Interviewer: The target is a copper chaperone from Chitinophagaceae: MNILVFKTNIADAKHVKKVSPYIKEIDGIQKWNIDLHDVDKVLRVVVADDLAASYIEFVVQNAGYFCSELQD

The starting binder is a nanobody: EVQLVESGGGLVQPGRSLTLSCAASGFTISTDVVGWYRQAPGKQRELVAAIDDDDIDYADSVKGRFTISRDNAKNSIYLQMNSLRPEDTALYYCARDYWEDKWHETVWGQGTQVTVSS

The two are predicted to dock like this:
């Protein structure tokens, strides 16, 4: 089980609701959240196996939002 | 416990219509977005339609042909599918956002098969 972490520009609850249906297209996601209090609007995604972070970036970007994986 | 049960699938000829239903049972903790998804053999799951209050998204491939609606009194969502094409053949299922302890989780139905063939 891994947690993937991304910087986004998902700024409020309305944006969260907009992106949610597209996140559901992705197989292998167990749960996720967006920390709207963080200046980076951090998206955390719990994945069961090797799901590529770039695929999550691609899906969120196609939904209309910035998304780039955060490294340590 | 939230459960989702889809119904209304079947075999239909191109150009015909079907209405899918998704009945929810249990209580809703904090679900703001519900939707229909489909998956054909060998393909990725794709969003068909999502509804959030009055805010509705459709996949480009179904715009103008499919309509999502919600009936809160029956705790159900519907997908009206008009002008069906062979490309619409897939397992259709509904999904609901579930918010638990600051996490978003998804509740999925088991699906109903739609087959569009001559």
């Amino acid at each position: 089980m891994n947690i993937l972490v991304f910087k986004t520009n998902i700024a409020d609850a309305k944006h969260v609701k907009k992106v949610s249906p597209y996140i559901k297209e992705i197989d292998g996601i167990q749960k996720w959240n967006i920390d709207l209090h963080d200046v980076d609007k951090v998206l955390r995604v719990v994945v069961a196996d090797d799901l590529a972070a770039s695929y999550i970036e691609f899906v969120v970007q196609n939904a209309g939002y910035f998304c780039s994986e955060l490294q340590d | 416990e939230v459960q989702l049960v889809e119904s209304g699938g079947g075999l239909v000829q191109p150009g015909r219509s079907l209405t899918l239903s998704c009945a929810a049972s249990g209580f809703t903790i904090s679900t703001d977005v519900v939707g229909w998804y489909r998956q054909a053999p060998g393909k990725q799951r794709e969003l068909v339609a999502a509804i959030d209050d009055d805010d509705i998204d459709y996949a480009d491939s179904v715009k103008g042909r499919f309509t999502i609606s919600r009936d809160n009194a029956k705790n159900s969502i519907y997908l009206q599918m008009n002008s069906l094409r062979p490309e619409d053949t897939a397992l259709y299922y509904c999904a609901r956002d579930y918010w638990e302890d600051k996490w978003h989780e998804t509740v999925w139905g088991q699906g109903t098969q739609v087959t569009v063939s001559s």

Where do they meet?

Designer: The nanobody's framework, CDR1 and CDR2 lie against a lysine-rich target helix spanning K14 to E25, while CDR3 also reaches the strands carrying target W32 and V46. Numbering runs sequentially along each chain, without an antibody scheme. Every structure and outcome here is computed rather than measured.

Interviewer: What does W103->H do in the binder's CDR3?

Designer: It comes out behind the starting design in the prediction. Tryptophan rests against target K31, W32, N33, R44 and V46, whereas the histidine mutant cannot be placed reliably. The smaller, more polar ring probably covers that surface poorly.

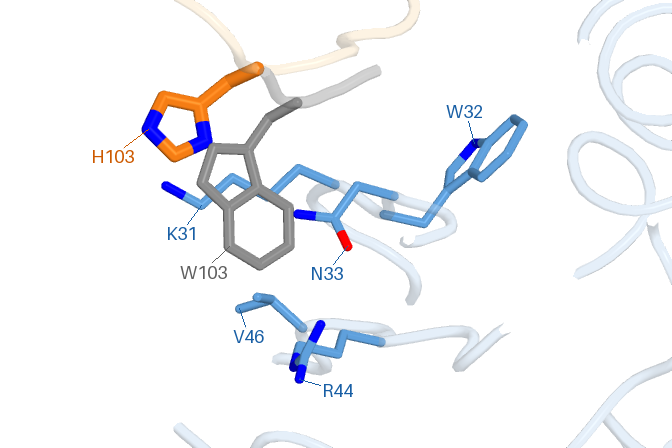
W103->H beside target K31, W32, N33, R44 and V46, with the old side chain gray, the new one orange and target residues blue. These views use one predicted model apiece and draw its polar contacts as dashes; the text follows the consensus of the predictions, so the two can differ.

Interviewer: And D53->L/D97->A, in CDR2 and CDR3?

Designer: That mutant falls far behind, with no dependable binding arrangement. Binder D53 only grazes target K17, but D97 hydrogen-bonds to target S20 and forms a salt bridge with K24. Alanine can do neither, a plausible cause, though the substitutions aren't separated.

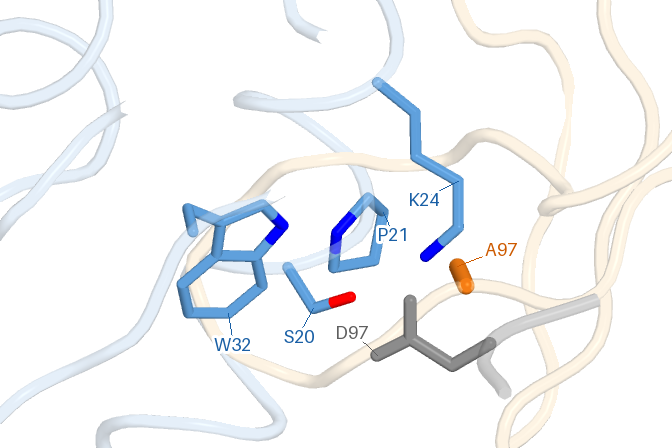
D97->A with target S20, P21, K24 and W32.

Interviewer: What about W103->F?

Designer: The prediction puts it far behind the start, and its placement is uncertain. Phenylalanine is aromatic but lacks tryptophan's second ring, so aromaticity alone seems insufficient on these strands.

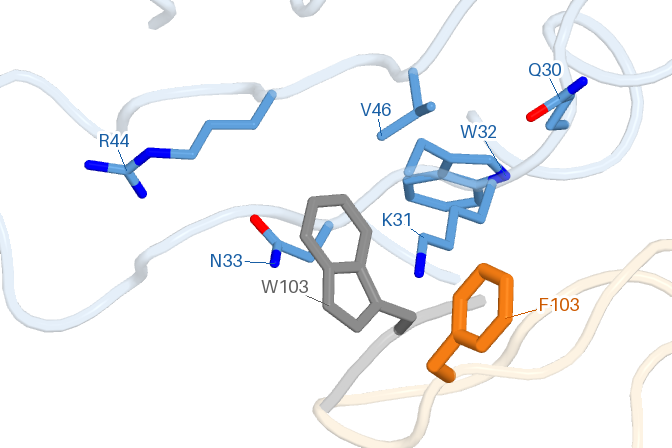
W103->F with target Q30, K31, W32, N33, R44 and V46.

Interviewer: How does D97->P fare?

Designer: It comes out far behind, without a settled fit. Proline removes the carboxylate that meets target S20 and K24 and also constrains the backbone. Either could be responsible.

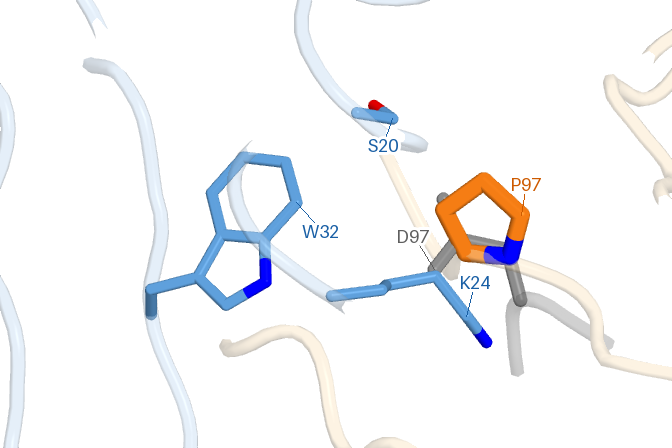
D97->P with target S20, K24 and W32.

Interviewer: And W103->I/E105->N, both in CDR3?

Designer: The pair ends up behind the start and has no reliable position on the target. Binder E105 merely brushes target Q30 and K31, so I suspect the loss of tryptophan's broad face, though this mutant can't establish that.

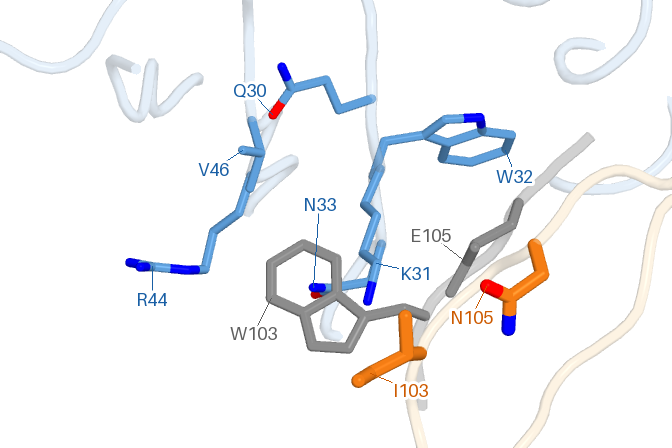
W103->I/E105->N with target Q30, K31, W32, N33, R44 and V46.

Interviewer: What happens with W103->Y?

Designer: It lands far behind in the prediction, with no trustworthy complex. Tyrosine offers a ring and a hydrogen-bond donor, as tryptophan does, but apparently in a shape less suited to the target's strands.

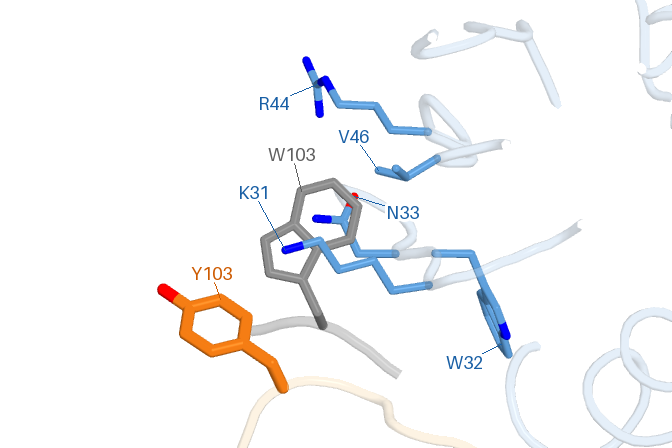
W103->Y with target K31, W32, N33, R44 and V46.

Interviewer: And D32->P/D97->T, in CDR1 and CDR3?

Designer: Far behind the start, with its docking unresolved. Binder D32 has no consistent partner, though proline could distort its loop. Threonine at 97 can hydrogen-bond but has no charge to pair with target K24. Either substitution may contribute.

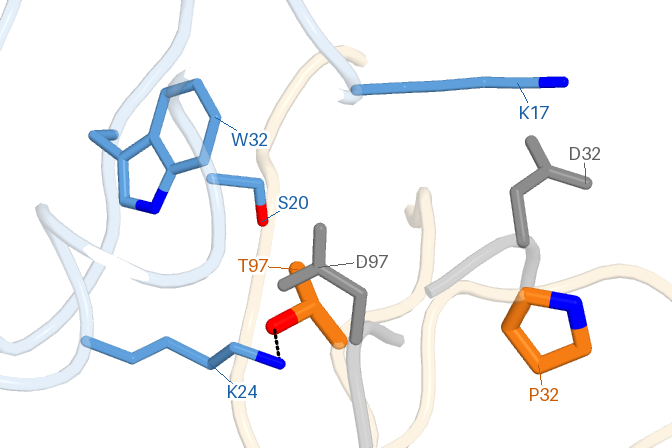
D32->P/D97->T with target K17, S20, K24 and W32.

Interviewer: What does D57->I do in CDR2?

Designer: It comes out ahead in the prediction and becomes the current lead. Aspartate only skims target K18 and Y22, while isoleucine settles against Y22. That nonpolar contact with an aromatic residue seems to outweigh a lost salt bridge between binder D52 and target K17.

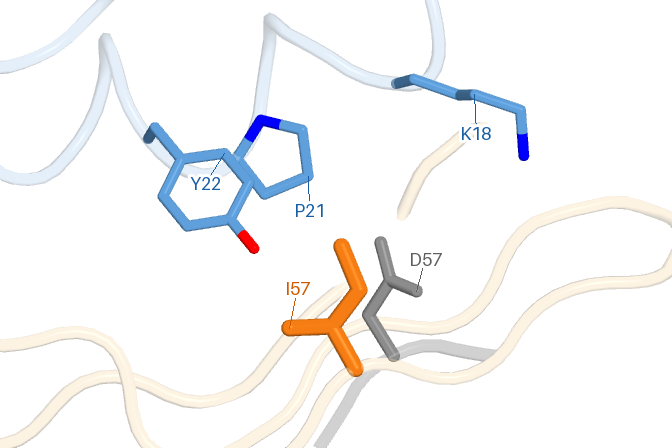
D57->I with target K18, P21 and Y22.

Interviewer: And W103->I alone, on that lead?

Designer: It drops far behind, and the binder's position becomes doubtful. Here the substitution is isolated, suggesting that a compact, branched side chain cannot replace the flat ring spanning the target's strands.

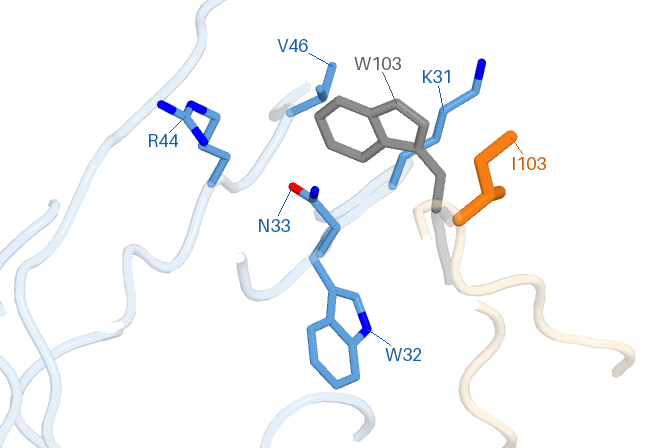
W103->I with target K31, W32, N33, R44 and V46.

Interviewer: What about its neighbor, H104->M?

Designer: This mutant comes out ahead, so the current lead now carries I57 and M104. Both histidine and methionine lie against target W32 and share a backbone-to-backbone hydrogen bond with it. Binder K102 gains a backbone hydrogen bond to target N33, so flexible methionine may let the loop seat better.

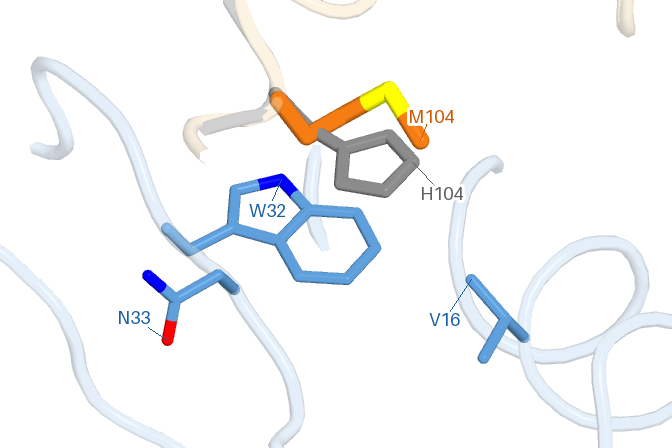
H104->M with target V16, W32 and N33.

Interviewer: How does W103->G compare?

Designer: The prediction leaves it far behind the current lead, with no convincing fit. Glycine removes the side chain covering the target's strands and probably loosens CDR3 too.

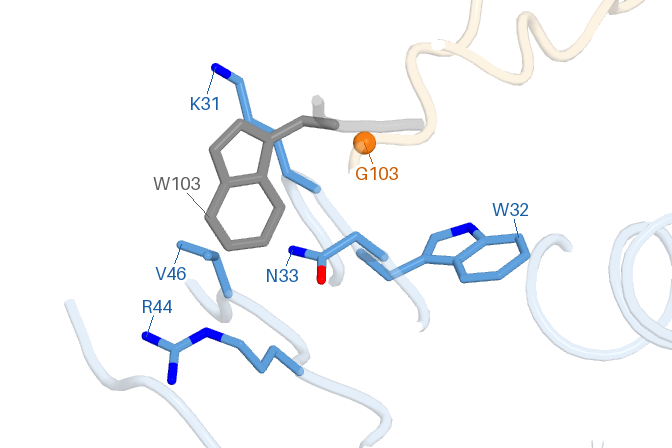
W103->G with target K31, W32, N33, R44 and V46.

Interviewer: And W99->E/M104->H in CDR3?

Designer: It comes out about level, and the current lead stays. Neither residue at binder position 99 engages the target steadily, and histidine keeps the contacts with target W32. Binder K102 loses its bond to target N33, while target K24 loses its packing with binder A95 and its salt bridge with D97. The contacts don't explain why this costs so little.

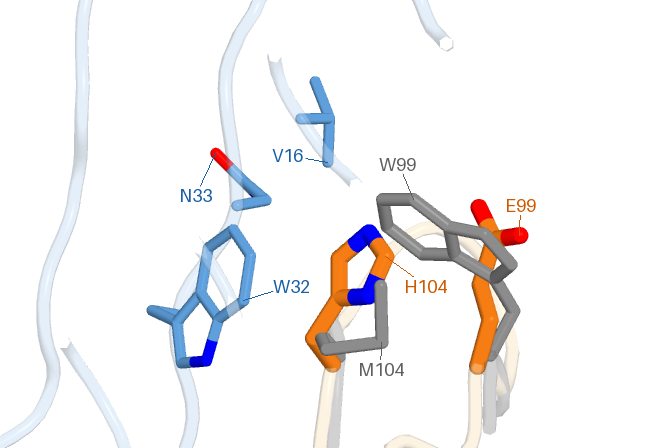
W99->E/M104->H with target V16, W32 and N33.

Interviewer: What does D54->E do in CDR2?

Designer: It roughly ties with the current lead and isn't kept. Aspartate has no regular partner, whereas the longer glutamate reaches target K14. An exposed salt bridge may gain little because water competes for both charges.

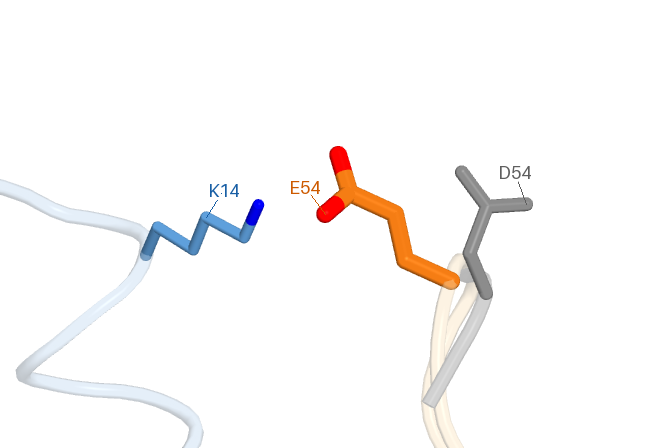
D54->E with target K14.

Interviewer: And D55->W/W103->I, in CDR2 and CDR3?

Designer: That pair comes out far behind. Tryptophan at 55 lies against target K17 and K18 but gives up aspartate's salt bridge to K18, while isoleucine at 103 scarcely reaches target W32 and N33. Helix contacts also shift, and binder D53 loses its bridge to target K17. W103->I alone is costly on the previous lead, so D55->W can't be judged separately.

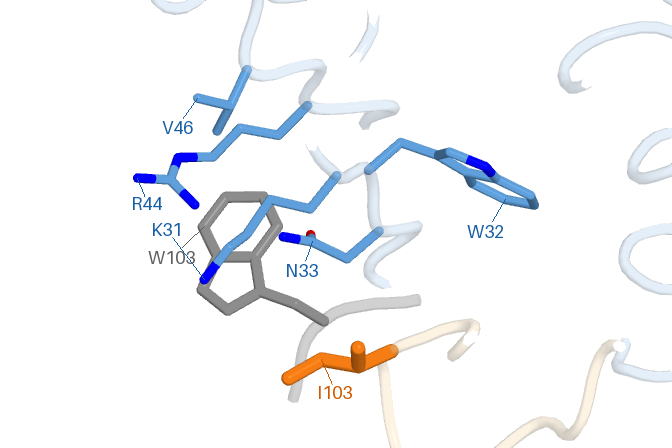
W103->I with target K31, W32, N33, R44 and V46.

Interviewer: What about D53->Y in CDR2?

Designer: It trails far behind in the prediction and cannot be positioned with confidence. In the current lead, binder D53 forms a salt bridge with target K17. Tyrosine removes that charge and adds bulk, either of which could unsettle the loop.

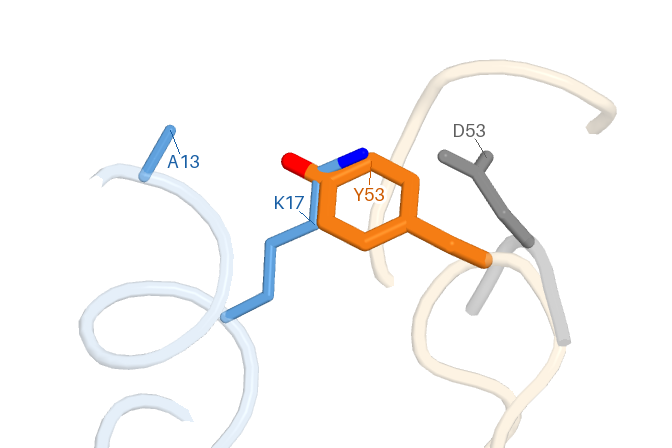
D53->Y with target A13 and K17.

Interviewer: And D54->E/W99->E?

Designer: Together they come out ahead, and both are kept. Binder E54 again bridges to target K14, while E99, like the tryptophan it replaces, has no lasting contact. Since D54->E alone is level, W99->E appears to help in this setting. The contacts don't show why, though extra negative charge might suit the lysine-rich site.

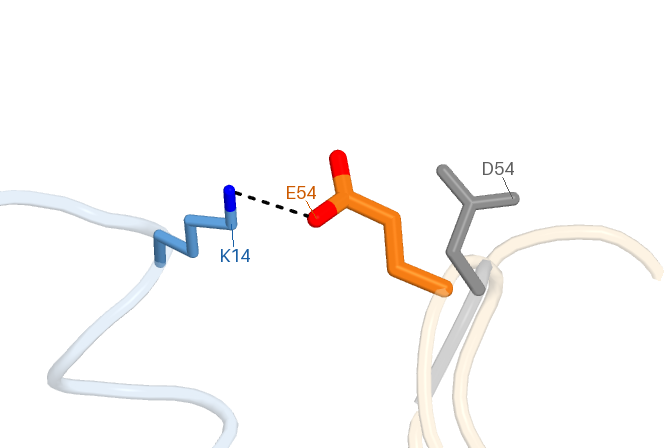
D54->E with target K14.

Interviewer: Which design is best overall?

Designer: The one carrying D54->E/D57->I/W99->E/H104->M, which has a confidently modelled interface and comes out far ahead of the start in the prediction: EVQLVESGGGLVQPGRSLTLSCAASGFTISTDVVGWYRQAPGKQRELVAAIDDEDIIYADSVKGRFTISRDNAKNSIYLQMNSLRPEDTALYYCARDYEEDKWMETVWGQGTQVTVSS

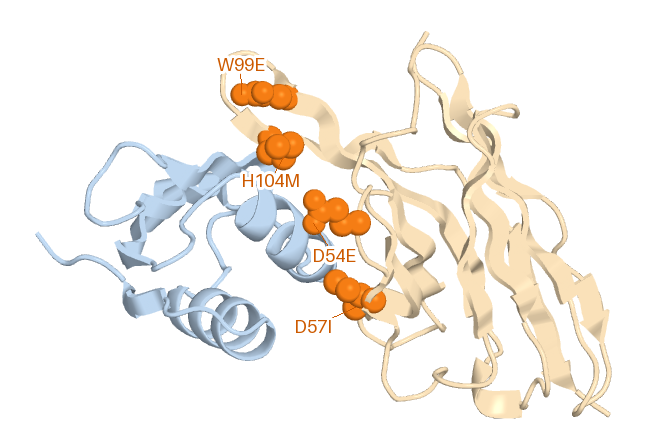
The final complex, with the target pale blue, the binder pale orange and side chains that differ from the start as orange spheres.

Interviewer: So what does this target want from a binder?

Designer: On the target's strands, the predictions favor tryptophan at binder position 103, beside a methionine at 104 whose backbone pairs with target W32. On the helix, they favor nonpolar I57 against target Y22 and acidic side chains facing the target's lysines: D97 with K24, D53 with K17, D52 and D55 with K18, and E54 with K14, the last helping in company with E99. Binder V33, Y37, L47 and A50 cover target P21, and binder R45 pairs with target D27, though none of those is varied.

For predicted binding, avoid replacing W103, even with another aromatic, and be wary of removing the charge at 53 or 97, since every mutant that does so comes out far behind.